# Side-chain requirements of a minibinder for a STAS domain

The site on this STAS domain-containing protein mixes flexible, charged side chains with exposed aliphatic and aromatic ones, spread over loops and helices. A binder has to cover the nonpolar surface while compensating the polar groups for any water it displaces.

Target sequence: MTVKFEKEPHARHTMIRVSGRLRSKHLDELKVQLAEAQPRIVLDLNGVTLVDIEIVRFLNDCEDAGVELLNCRPYIREWMIRENEREE

Starting minibinder, 79 residues: SPNFSAEFLYYFISYQLNAIFVRLVNKPGVTQASIDEFYRLNSELAELDELEEEGEVEEEEARRELRSVYRRLLALIFD

Every structure and every verdict on binding here comes from a computed model of the interface, and none from measurement. Mutations are always in the binder, and each mutant is made from the running best and compared with it.

## Helices 1 and 2

The double mutant N18L/D49Q is a poorer predicted binder than the start. It replaces an amide with a hydrocarbon on helix 1 and removes a charge from helix 2. Neither design is reliably placed on the target, and the two effects cannot be separated.

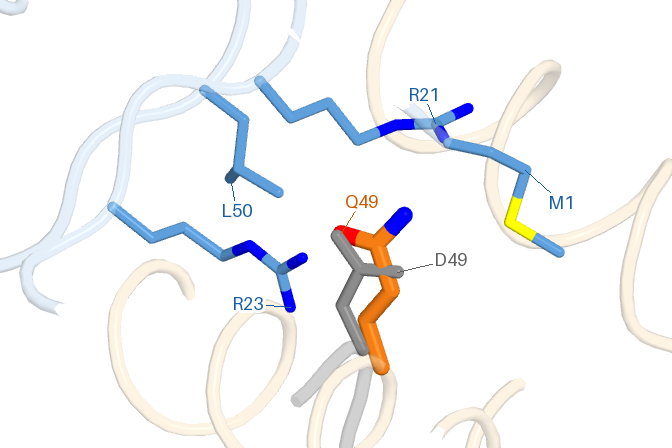
D49Q near target M1, R21, R23 and L50, with the old side chain in gray, the new one in orange and target residues in blue. Dashes in these pictures mark polar contacts in a single prediction; only those that persist from model to model count as bonds in the text.

F21I, on helix 1, is predicted to be damaging. An aromatic ring gives way to a smaller, β-branched side chain, but docking is uncertain before and after, so no contact explains the loss.

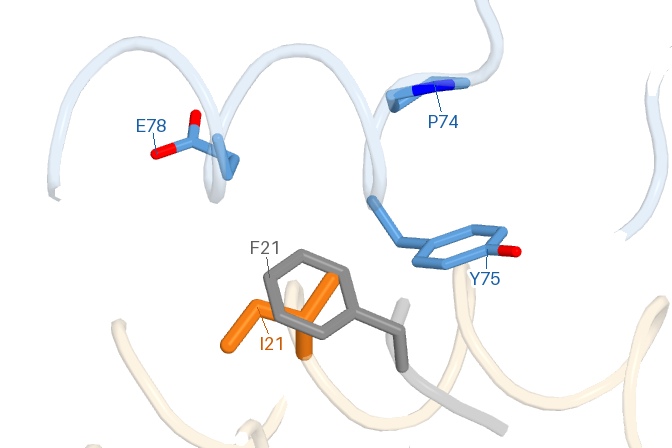
F21I beside target P74, Y75 and E78.

With S14N, the modelled interaction gets weaker. The larger polar side chain on helix 1 leaves the binder's placement unresolved.

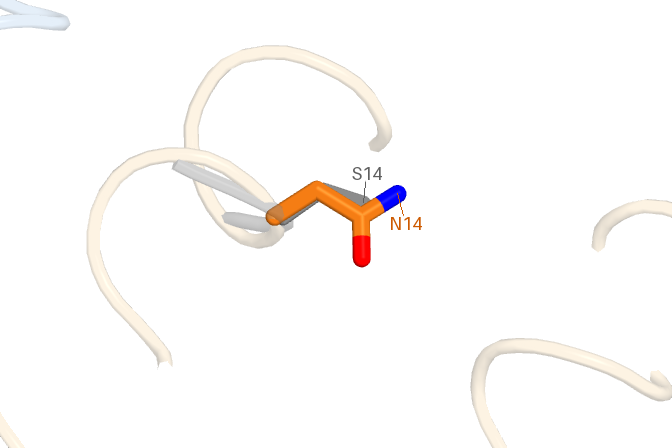
S14N, with the old binder laid onto the new pose and no target residue close enough to draw.

N42Y is expected to reduce affinity. A bulky ring replaces a small amide on helix 2, again without a dependable model of the complex. The start remains the running best.

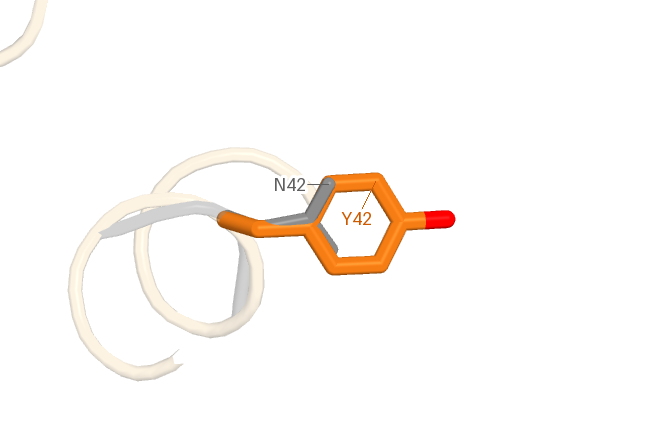
N42Y, with the old binder superimposed on the new pose and no target residue within drawing range.

Together, Y10I and N18Q are predicted to be highly advantageous, and both are carried forward. The binder now adopts a well-defined position: its I10 lies against target R21, while its Q18 touches target P74 and Y75 and hydrogen-bonds to the Y75 backbone. Glutamine's extra methylene may bring the amide within reach, and isoleucine may fit the arginine's aliphatic stem better than tyrosine does. Neither mutation can be credited alone.

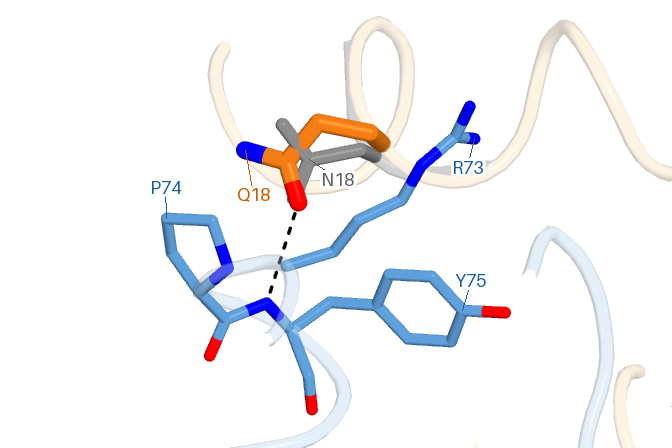
N18Q beside target R73, P74 and Y75.

## Contacts with the target's loop arginines and Y75

D49Q alone makes the modelled interaction much weaker. In the running best, binder D49 forms salt bridges with target R21 and R23. With neutral glutamine the binder no longer docks reliably, which suggests that this charge pairing anchors helix 2.

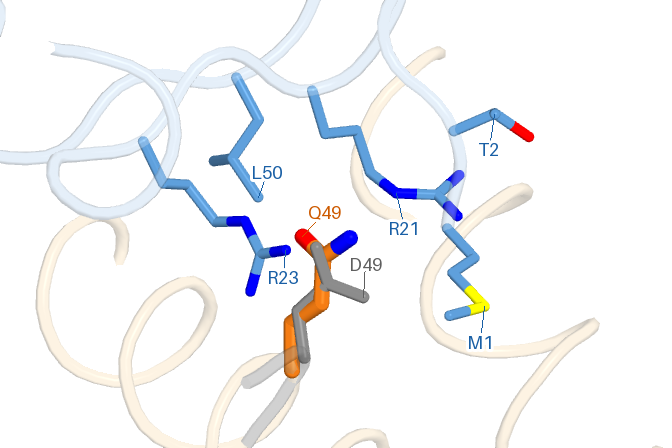
D49Q among target M1, T2, R21, R23 and L50.

Q18V is a far poorer predicted binder. Valine is shorter than glutamine and its side chain cannot hydrogen-bond to the backbone of target Y75. Either difference could explain why the placement becomes uncertain.

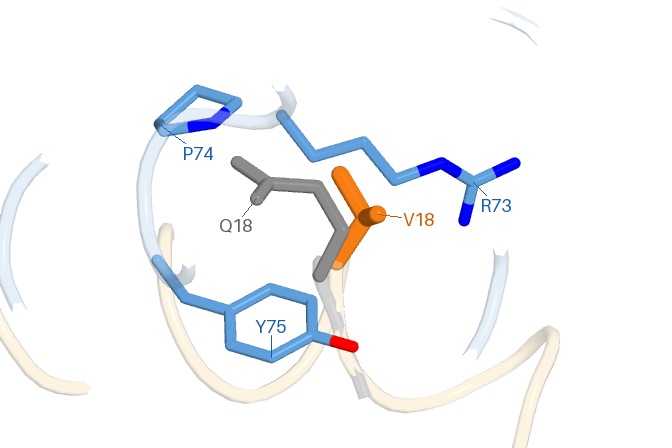
Q18V near target R73, P74 and Y75.

## Charged positions on the binder surface

R23A, on the binder's helix 1, is expected to enhance affinity and joins the running best. Neither side chain makes a consistent contact with the target. Removing a positive charge might ease the approach to an arginine-rich site, but the contacts do not establish a cause.

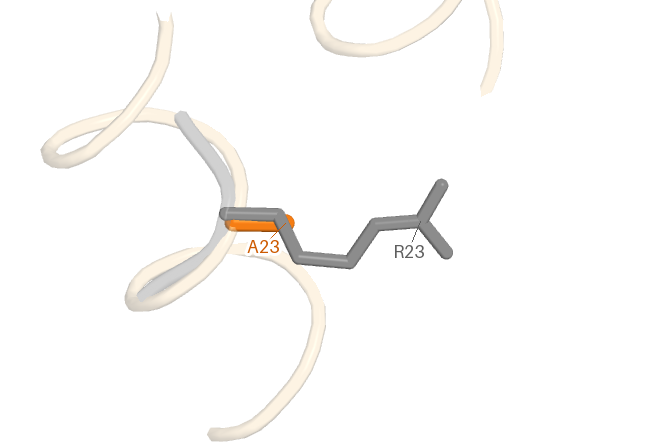
Binder mutation R23A, with no target residue near enough to show.

E7T is predicted to be tolerated, with essentially no change, and is not kept. Binder E7 forms a salt bridge with target R21, whereas threonine makes no lasting contact. That bridge appears dispensable, perhaps because binder D49 already pairs with the same arginine.

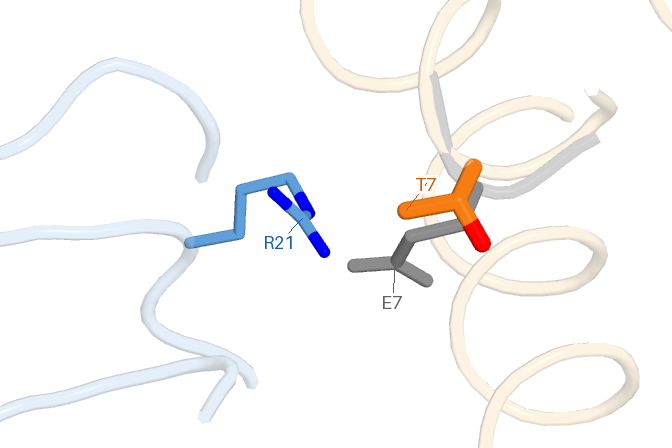
E7T next to target R21.

The charge reversal E54R weakens the modelled interaction. A salt bridge to target K25 disappears, and binder A46 loses its contact with target R23. Repulsion between the new arginine and the lysine may shift this part of helix 2.

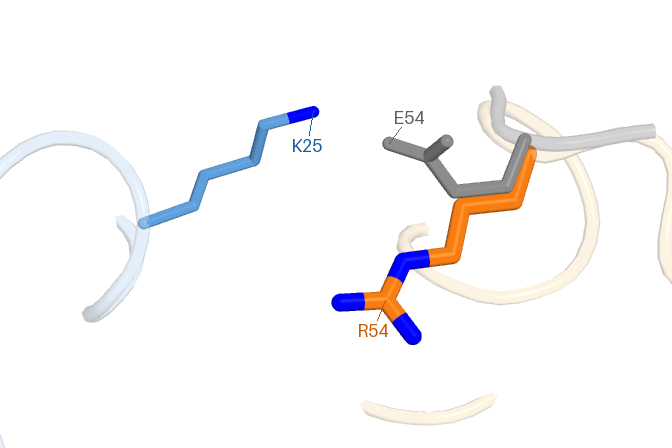
E54R next to target K25.

E65R, on helix 3, gives a better predicted binder and is retained. Neither residue engages the target persistently, so the contacts leave the gain unexplained. Because this mutation makes the binder more positive, net charge alone cannot account for both it and R23A.

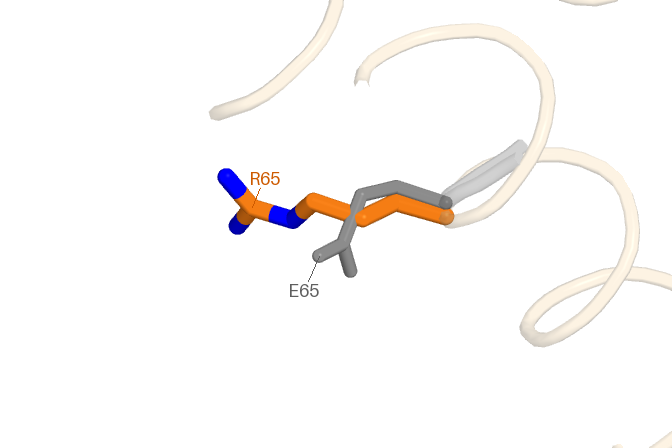
E65R, with no target residue close enough to draw.

## The central binding face

D49Y is predicted to be severely damaging. A large neutral ring replaces the carboxylate that pairs with target R21 and R23, and the complex loses its defined arrangement. Lost charge and added bulk may both contribute.

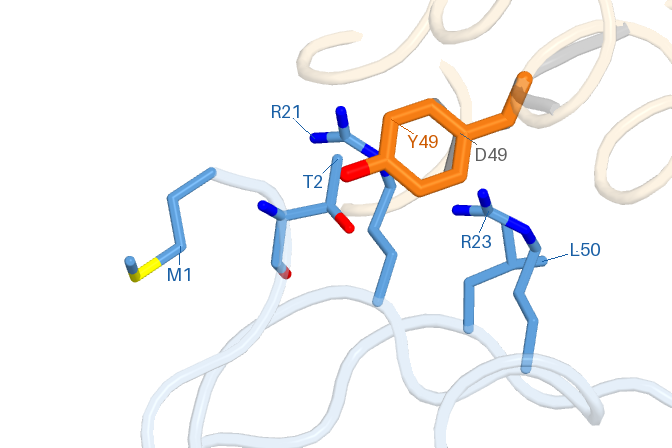
D49Y laid onto the earlier design's pose, near target M1, T2, R21, R23 and L50.

In this background, F21I is expected to reduce affinity sharply. Binder F21 rests against target Y75 and E78, while the mutant cannot be placed with confidence. Isoleucine is also hydrophobic, so the ring's reach and flat face are probably what matter.

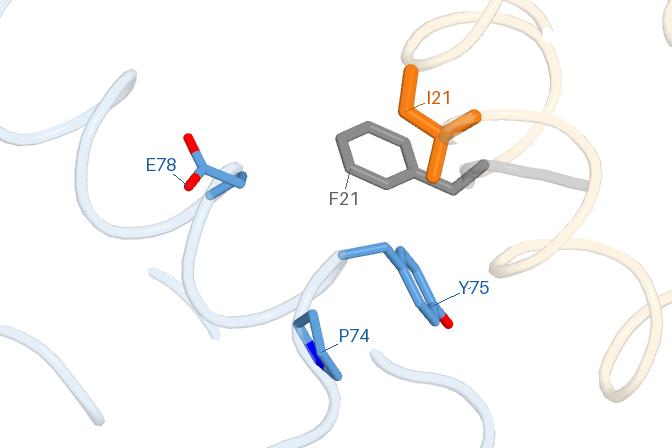
F21I near target P74, Y75 and E78.

Repeating Q18V on the running best makes the modelled interaction far weaker. This time the contacts can be read: valine touches target R73 and Y75, but loses target P74 and the backbone hydrogen bond. Binder F21 picks up target P74, and binder S14 leaves target T49. Nonpolar contact seems a poor substitute for glutamine's directional bond.

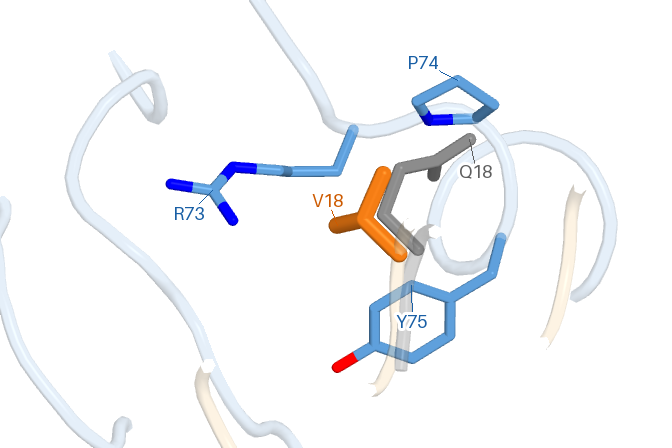
Q18V alongside target R73, P74 and Y75.

A46L yields a much poorer predicted binder. Binder A46 sits against target R23, L50 and D52, and leucine leaves the docking uncertain. Helix 2 probably approaches the target too closely here to accommodate the larger side chain.

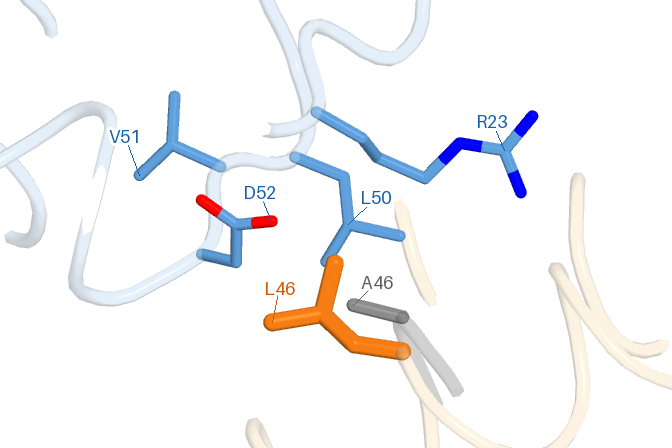
A46L among target R23, L50, V51 and D52.

D49N is predicted to be strongly damaging. Asparagine still touches target R21 and hydrogen-bonds to it, but the salt bridges from this position are gone, and binder A46 loses target L50. A new salt bridge from binder E50 to target K25 does not make up the difference. Since asparagine nearly matches aspartate in size, the result points to charge.

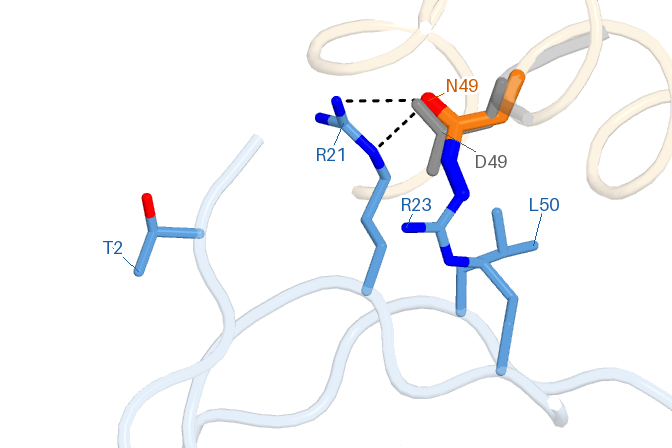
D49N beside target T2, R21, R23 and L50.

## The N-terminal loop

F4P strengthens the modelled interaction and is carried forward. This loop position has no stable contact with the target in either form. Proline restricts the backbone and might help organize the start of helix 1, though the contacts offer no evidence for this.

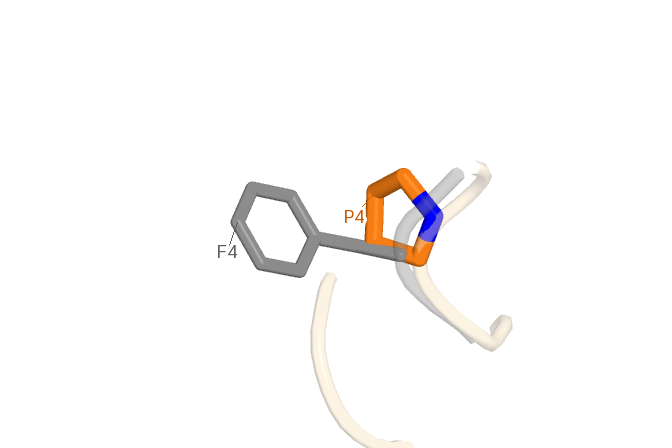
F4P, with no target residue near enough to show.

## Helix 2 opposite target L50 and the loop arginines

L45F is expected to reduce affinity greatly. Both side chains touch target L50, but contacts change elsewhere. Binder S14 trades packing against target T49 for a hydrogen bond and reaches target R21, binder Y15 meets target T49, and binder D36 and Y39 both lose target R82. The larger ring may tilt the binder, loosening the start of helix 2.

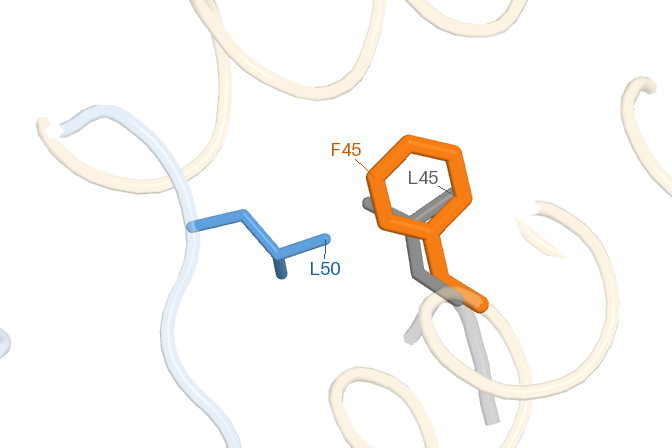
L45F next to target L50.

With D49E, the modelled interaction gets much weaker. Glutamate keeps the salt bridges to target R21 and R23, yet binder A46 loses target L50 and binder S14 gains target R21. These modest shifts do not fully explain so large a loss. The extra methylene may push helix 2 outward, implying that length matters here as well as charge.

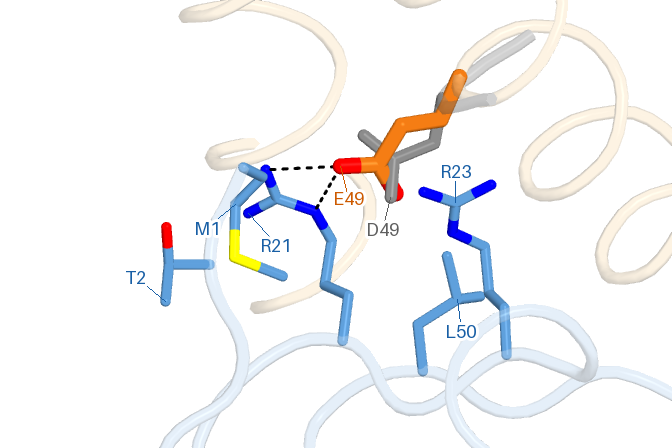
D49E among target M1, T2, R21, R23 and L50.

## The interface as a whole

The best design overall carries F4P, Y10I, N18Q, R23A and E65R. It is a far better predicted binder than the start, and its interface is modelled with confidence.

Final sequence: SPNPSAEFLIYFISYQLQAIFVALVNKPGVTQASIDEFYRLNSELAELDELEEEGEVEEEEARRRLRSVYRRLLALIFD

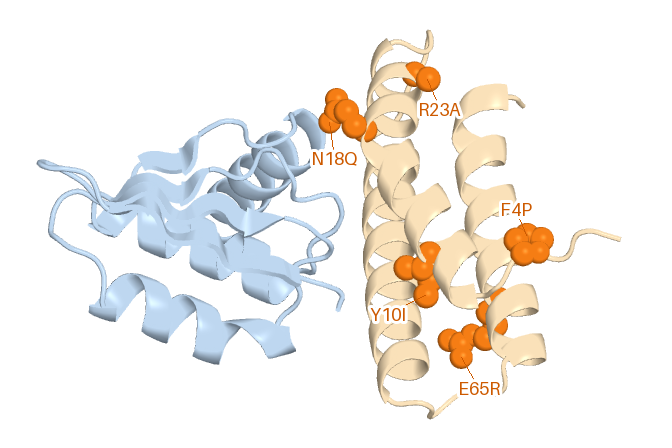
The final complex, with the target in pale blue, the binder in pale orange and side chains that differ from the start as orange spheres.

On binder helix 2, the predictions favor a short acid at position 49, facing target R21 and R23: asparagine, glutamine, tyrosine and even glutamate all fare much worse than aspartate. Beside target L50, they favor a small alanine at binder position 46 and leucine over phenylalanine at 45. On helix 1, they favor glutamine at 18, reaching the backbone of target Y75, and an aromatic ring at 21 against the same residue. Binder I10 is supported only in combination with Q18.

Other modelled contacts are not tested individually in the docked design. Binder E50 and E53 pair with target R23, E53 also with target K25, and binder D36 with target R82 and R86. Binder L17 and F38 cover target Y75, binder S14 meets target T49, and binder Y39 and N42 lie against target W79 while hydrogen-bonding to the target backbone.

Away from the contacts, the predictions favor binder P4, A23 and R65, for reasons that remain unclear. At the interface, they favor closely fitted side chains and argue against adding bulk at binder positions 45 and 46, placing β-branched hydrocarbons at 18 and 21, reversing the charge at 54, or neutralizing or lengthening the aspartate at 49.